Nanobody variants against a DUF1653 domain-containing protein

The surface covered by this nanobody (VHH) joined an N-terminal helical stretch, the hydrophobic face of some strands and a loop bearing aromatic side chains. The target was a DUF1653 domain-containing protein from the TACK group.

Target sequence: MTEDKFKNEKIKLTPETGFNLVGMDYFAEPGNQLYLVEHFEMYQDALNAKKDRKNPDEYFVLYKGTGEEFFCR

Starting nanobody: QVQLQESGGGSVQAGGSLRLSCVASGSTSGIKLMDWYRQAPGKQRELVAGIKRDGDTKYGDFVKGRFTISRDNAKNTVYLQMDSLKPEDTAVYYCAAKVLLGLLYLEDYWGHGTQVTVSS

Backbone model:
Amino acid sequence: MTEDKFKNEKIKLTPETGFNLVGMDYFAEPGNQLYLVEHFEMYQDALNAKKDRKNPDEYFVLYKGTGEEFFCR
Amino acid sequence: QVQLQESGGGSVQAGGSLRLSCVASGSTSGIKLMDWYRQAPGKQRELVAGIKRDGDTKYGDFVKGRFTISRDNAKNTVYLQMDSLKPEDTAVYYCAAKVLLGLLYLEDYWGHGTQVTVSS
């Protein structure tokens, strides 16, 4: 079973309301690989911001759901 | 599953050169980063160089332009060209791969290591 190496970073970067666009720095040290890009009130705005990035696969939309679930597009 | 096979280690005199290779096999489509690390006896493992799928690179501070990481995507192979070798470069060199497994799960895979020995 794969351990969630980003659990603590996801918790820190998940907003109480709305949606955070979060980037991944593969070169950074463990515990500092995820970073906040921008907060959005609307999910579609966060998705559009992700799609406009040069490398969209390095960005993720985090938001508070039921439990600890996240959606990555 | 990713398997990493290292080669190219050996013994050289100070000032010499070596080229390390690491061939990745298995489920390689998810590899986002391939790295070289080294570990000398009694020291912590340290980053030597890394290369992302898009070609961006990072080097450890001690490299100071002496080593070059490169990649042949067609062969799923990364190389470490090591020039101007010093006795302090003596270490076991490890290939590593970082694979993204969806939902922000990152898995590390490691090779078995290859010895580099630099004689004064």
């Amino acid at each position: 079973m794969t351990e969630d190496k980003f659990k603590n970073e996801k918790i820190k970067l998940t907003p109480e309301t709305g949606f955070n666009l979060v980037g991944m720095d593969y070169f950074a040290e463990p515990g500092n690989q995820l970073y906040l890009v921008e907060h959005f009130e609307m999910y579609q705005d966060a998705l559009n911001a992700k799609k406009d990035r040069k490398n969209p696969d390095e960005y993720f939309v985090l938001y508070k759901g039921t439990g600890e679930e996240f959606f990555c597009r | 599953q990713v398997q990493l096979q290292e080669s190219g280690g050996g013994s050289v005199q100070a000032g010499g050169s070596l080229r390390l290779s690491c061939v990745a096999s298995g489920s390689t489509s998810g590899i986002k980063l391939m790295d070289w690390y080294r570990q000398a006896p009694g020291k912590q493992r340290e980053l030597v160089a890394g290369i992302k799928r898009d070609g961006d690179t990072k080097y450890g501070d001690f490299v100071k332009g002496r080593f070059t990481i490169s990649r042949d995507n067609a062969k799923n192979t990364v190389y470490l060209q090591m020039d101007s070798l010093k006795p302090e470069d003596t270490a076991v060199y490890y290939c590593a791969a970082k694979v993204l497994l969806g939902l922000l799960y990152l898995e590390d895979y490691w090779g078995h290591g290859t010895q580099v020995t630099v004689s004064s």

Residues are numbered sequentially along each chain, without an antibody numbering scheme. All structures and outcomes came from computation, and none was measured in an experiment.

At the start, the binder's K32 and L33 (CDR1) and K52 and K58 (CDR2) surrounded the target's Y26 and F27, and K52 formed a salt bridge with target E58. In CDR3, L104 lay against target K10, L34 and F60, and L106 against target F6 and Y26. Every mutation below was made in the binder, on the best design so far, and judged against that design.

G50W/T57L/L104V underperformed in silico. G50 and T57 in CDR2 had only grazed the target's F27, while L104 had rested on its strands. The variant could not be placed reliably, so crowding by tryptophan and the shorter reach of valine were only possible explanations.

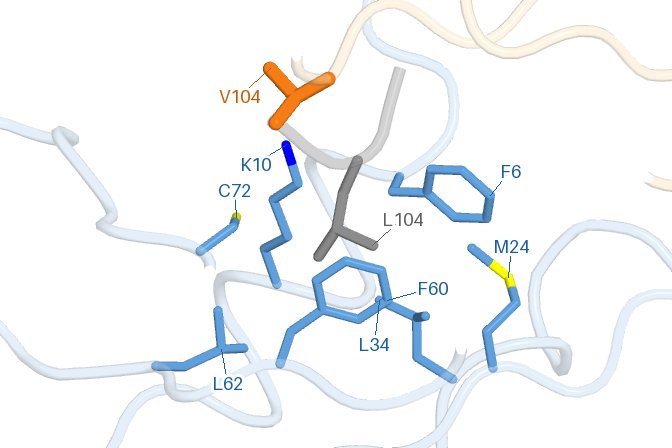
L104V laid onto the earlier pose near target F6, L34 and F60, with the old side chain gray, the new one orange and target residues blue. In every panel, a dashed line is a polar contact in that particular model; the text counts only contacts that most of the models share.

With K52F/L106M, predicted affinity fell, and the binding mode became uncertain. Phenylalanine could not replace the salt bridge from K52 to target E58, and the more flexible methionine may have fitted target F6 and Y26 less well than leucine.

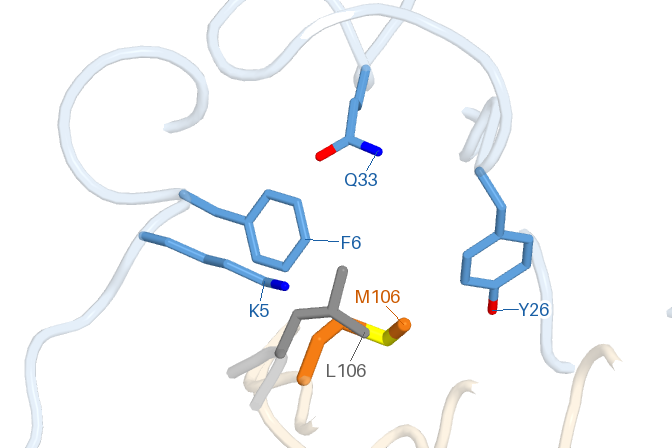
L106M with target K5, F6, Y26 and Q33.

L33R/K58D/L104I was predicted to diminish binding. It put new charges where L33 and K58 had leaned on the target's aromatic loop, and changed the branching of the side chain that met target L34 and F60. No dependable complex emerged to separate these effects.

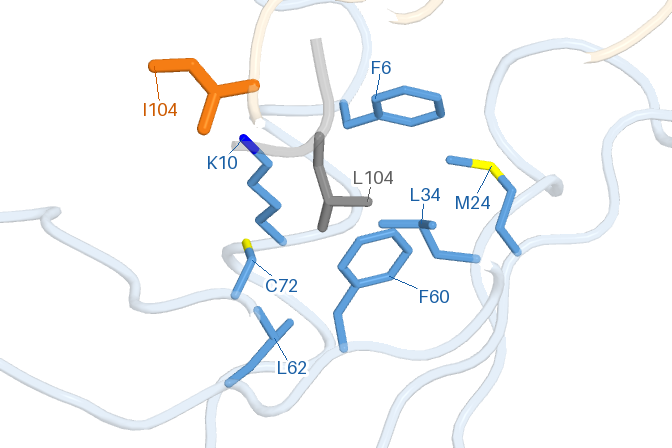
L104I laid onto the earlier pose near target F6, M24, L34 and F60.

G102P outperformed the starting design in silico and became the best design so far. Neither glycine nor proline at this CDR3 position held a lasting contact. Nearby, L104 gained contact with target F6 and a backbone hydrogen bond to target K10, while Y105 left target D4 and D108 lost its salt bridge to target K5. Proline restricts the backbone, so it may have favored a loop shape that seated L104 better.

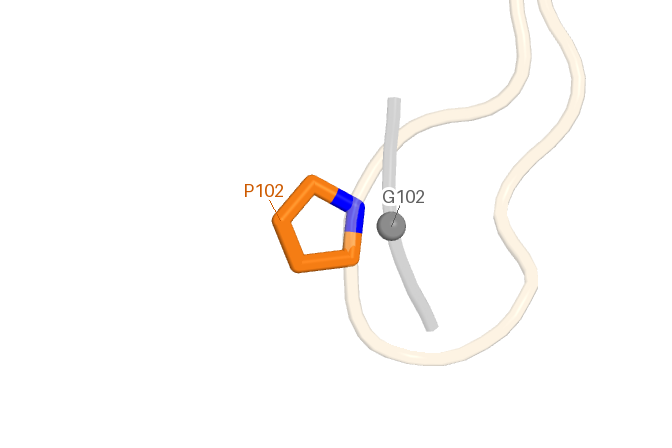
G102P, with no target residue close enough to be drawn.

Predicted affinity fell with L33I. Isoleucine met the target's Y26 and F27 just as leucine had, and binder L103 even gained a backbone hydrogen bond to target K10. The contacts did not explain the loss.

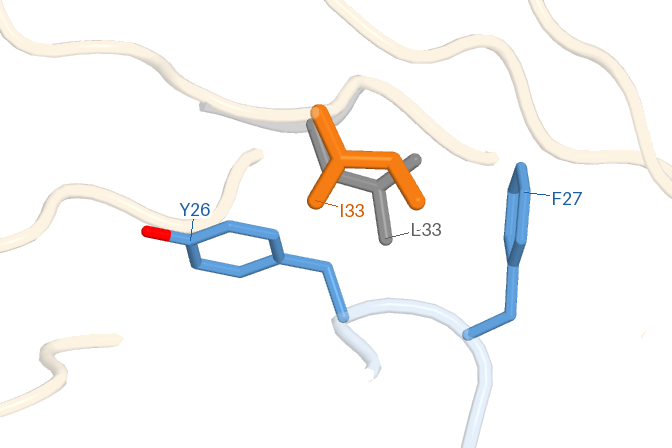
L33I beside target Y26 and F27.

L103I/L104N underperformed by a wide margin in silico and gave no trustworthy pose. L103 had only brushed target K10 and C72, whereas L104 had sat among F6, K10, L34, F60 and C72. A polar amide in that largely hydrophobic pocket was the likelier cause.

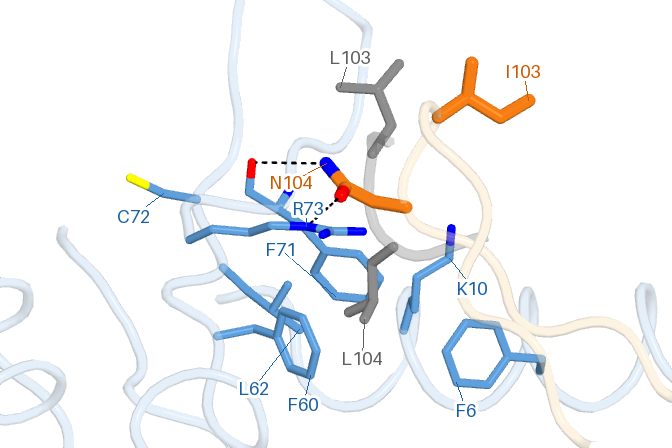
L104N and L103I with target F6, K10, F60, L62 and C72.

L104F/Y105V was predicted to boost binding and was carried forward. F104 kept the backbone hydrogen bond to target K10 and the contacts with F6, L34 and F60, and reached M24, L62 and F71, though no longer C72. Position 105 stayed marginal as either tyrosine or valine. The ring probably filled the pocket more completely, but the two mutations were not tested apart.

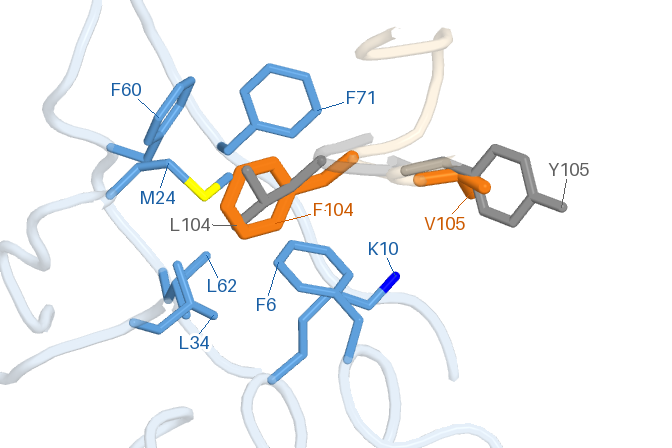
L104F and Y105V with target F6, K10, M24, L34, F60 and L62.

With K32I/L33Y/D54Y, predicted affinity fell sharply, and no convincing complex was found. K32 and L33 had lain against the target's aromatic loop, and D54 in CDR2 had hydrogen-bonded to target N55. Removing the like charge between D54 and target E58 evidently did not offset the other changes, perhaps because the tyrosines were too bulky.

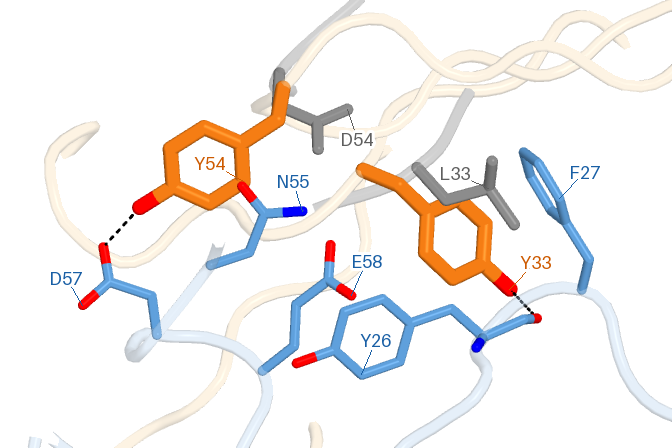
D54Y and L33Y with target Y26, F27, N55 and E58.

K58V/F104M/L106D was predicted to diminish binding greatly, leaving the pose unresolved. It shortened the side chain on target F27, removed the ring from the pocket and put a carboxylate where L106 had met target F6, M24 and Y26. Burying that charge would probably have been costly.

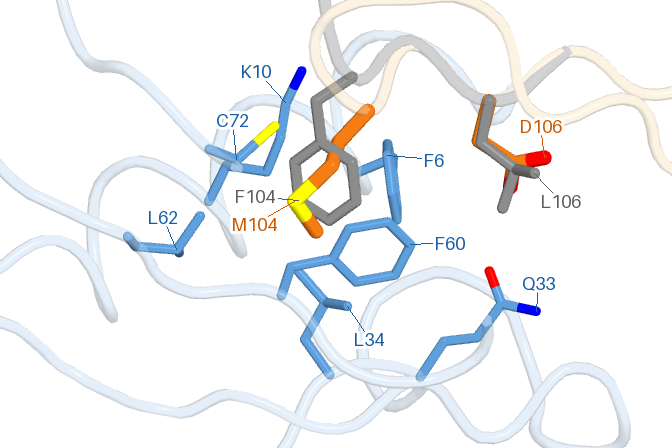
F104M and L106D with target F6, Q33, L34 and F60.

I51V/L100K/L106R strongly underperformed in silico, although it formed new polar contacts. Position 51 still only skimmed target F27. In CDR3, L100 had rested on target F60, whereas K100 moved to Y26 and hydrogen-bonded to the D57 backbone. R106 kept leucine's partners and added hydrogen bonds to the backbone of target Y26 and A28. Binder K32 and D54 gained salt bridges to target D57 and K54, respectively, but F104 lost target F6. The polar gains apparently did not repay the lost hydrophobic contact and the cost of stripping water from new charges.

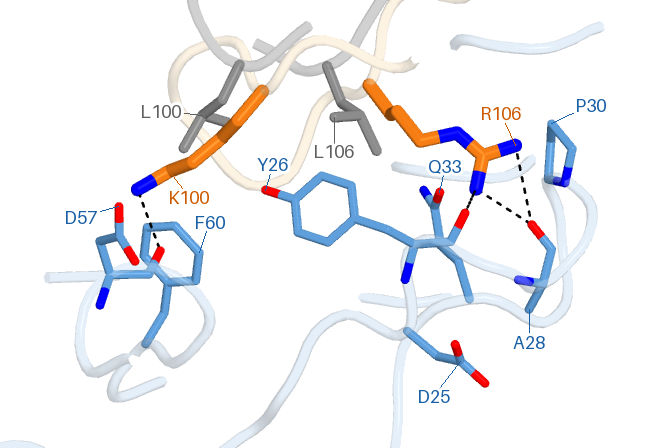
L106R and L100K with target Y26, A28, D57 and F60, the old binder laid onto the new pose.

Predicted affinity rose with L101Y/L103G/D108E, which became the best design so far. Position 101 had no stable contact before or after, and G103 grazed target K10 as leucine had. E108 reached target T2, where the shorter aspartate had held no steady contact. The unchanged binder K98 gained hydrogen bonds to target Q33 and the backbone of Y26 and A28. This suggested that CDR3 had settled differently, though no single mutation could be credited.

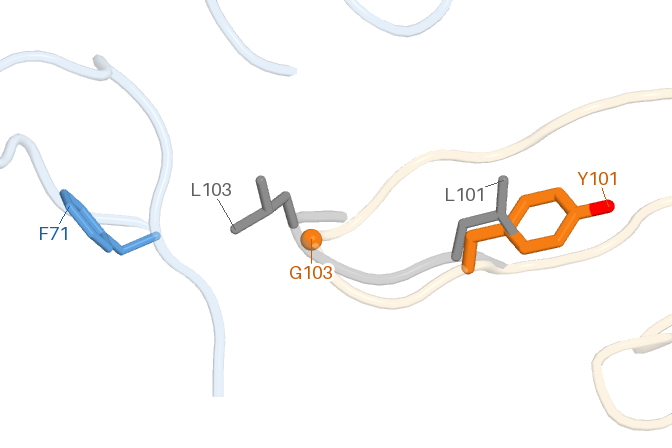
L103G and L101Y with target F71.

G50R/K52M/E108T was predicted to diminish binding severely, and its position on the target was uncertain. It introduced a long charged side chain near target F27, removed the lysine that paired with target E58 and shortened the residue touching target T2. Any of these could have contributed.

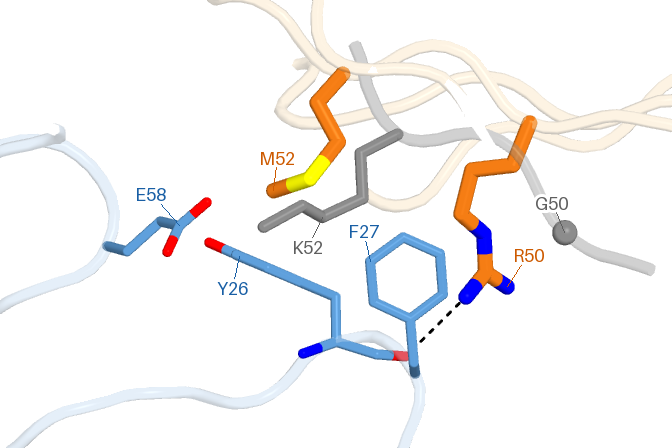
K52M and G50R with target Y26, F27 and E58.

G50W/F104W/L106N fell far behind in predicted affinity and yielded no reliable pose. Tryptophan may have been too large both beside target F27 and in the pocket that held F104. Asparagine also offered little to the hydrophobic surface of target F6, M24 and Y26.

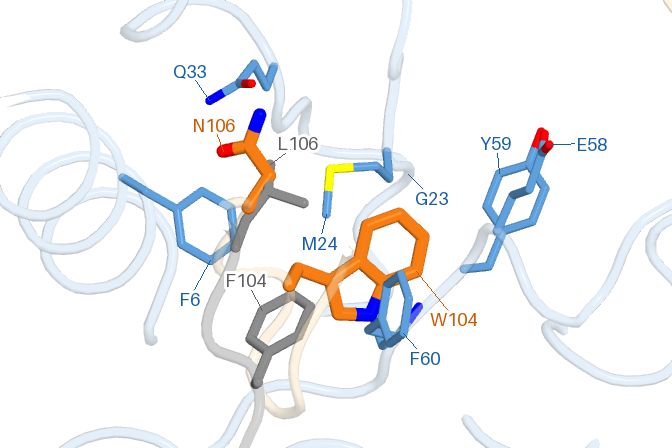
F104W and L106N laid onto the earlier pose near target F6, M24, Q33 and F60.

M34R/D56I left predicted affinity about the same and was not kept. Position 34 in CDR1 made no lasting contact in either form, and position 56 in CDR2 stayed at the fringe of target F27. Binder K52 fitted more closely against target E58, without evident benefit.

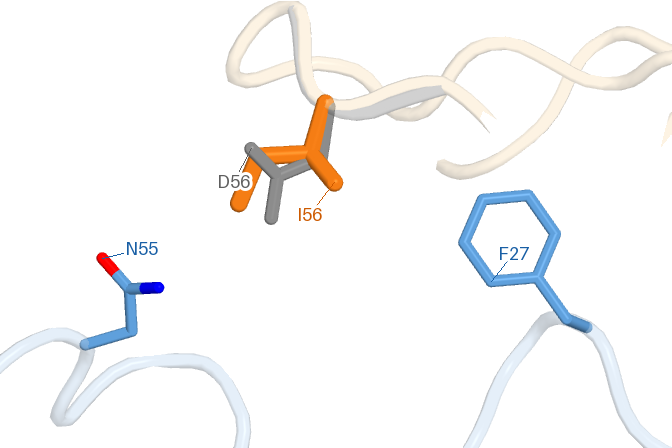
D56I near target F27 and N55.

G50V was predicted to diminish binding greatly, and the complex could no longer be modelled with confidence. Glycine had made only slight contact with target F27. This single mutation suggested that the missing side chain left room for F27 or preserved the shape of CDR2. Either reading fitted the losses in the earlier variants carrying tryptophan or arginine there.

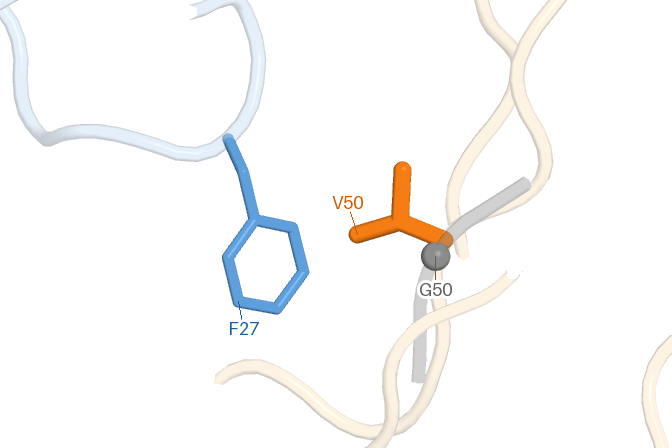
G50V beside target F27.

L33F/K58Q/F104L underperformed in silico. F33 still met target Y26 and F27, and Q58 still met F27. L104, however, did not reach target M24 or L62. Binder K98 lost its hydrogen bonds to target A28 and Q33, and L106 lost target Y26. The result was consistent with a preference for phenylalanine at 104, without isolating it.

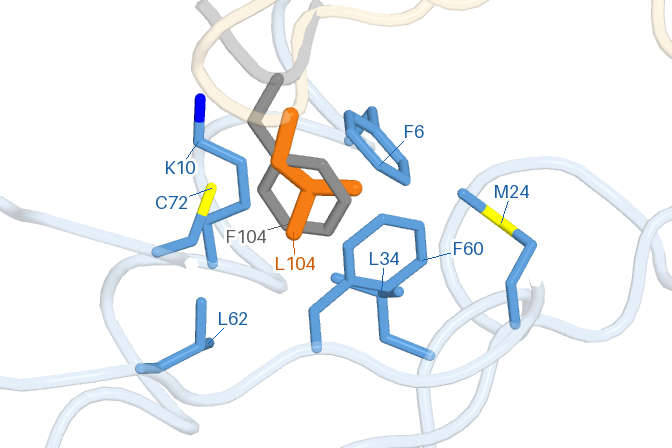
F104L with target F6, M24, L34, F60 and L62.

With K32E/G50D/I51F, predicted affinity fell steeply, and no credible pose remained. The variant reversed the charge resting on target Y26 and enlarged both CDR2 residues that had skimmed F27. Losing G50 may have been enough, and added negative charge probably did not suit a region near target D57 and E58.

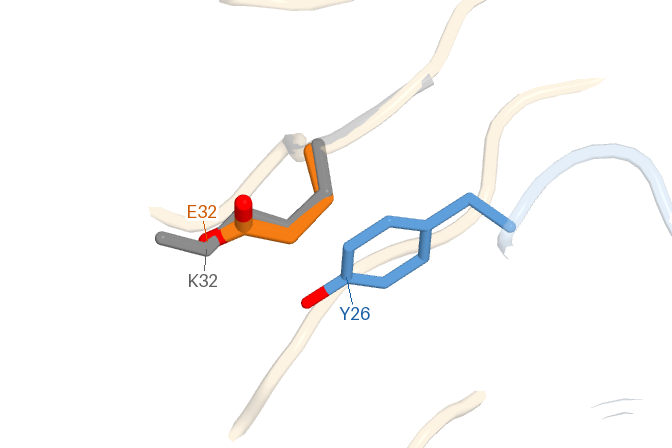
K32E laid onto the earlier pose beside target Y26.

The best design overall carried L101Y/G102P/L103G/L104F/Y105V/D108E, all in CDR3. It far outperformed the start in silico, although its interface was modelled with only moderate confidence.

Final nanobody: QVQLQESGGGSVQAGGSLRLSCVASGSTSGIKLMDWYRQAPGKQRELVAGIKRDGDTKYGDFVKGRFTISRDNAKNTVYLQMDSLKPEDTAVYYCAAKVLYPGFVLEEYWGHGTQVTVSS

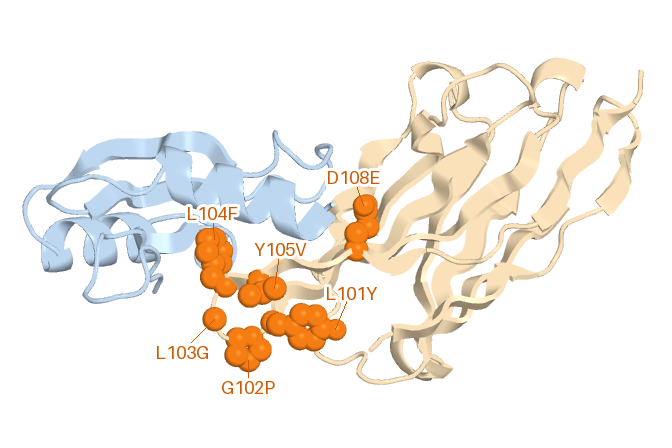
The final complex, with the target pale blue, the binder pale orange and side chains that differ from the start as orange spheres.

The predictions favored a hydrophobic CDR3 anchor, with phenylalanine at binder position 104 in the pocket lined by target F6, K10, M24, L34, F60, L62 and C72. L100 on target F60 and L106 on F6, M24 and Y26 flanked it. Proline at 102 helped without a steady contact of its own, and K98 supplied hydrogen bonds to the target's aromatic loop. Around target Y26 and F27, the favored binder kept K32, L33, G50 and K58, with K52 paired to target E58.

The predictions argued against replacing G50 or exchanging L33 for isoleucine, both shown by single mutations. Variants with polar or charged residues at 100, 104 or 106, or without K52, also fared worse, though always alongside other changes. Added hydrogen bonds and salt bridges did not raise predicted affinity when hydrophobic contacts were lost with them.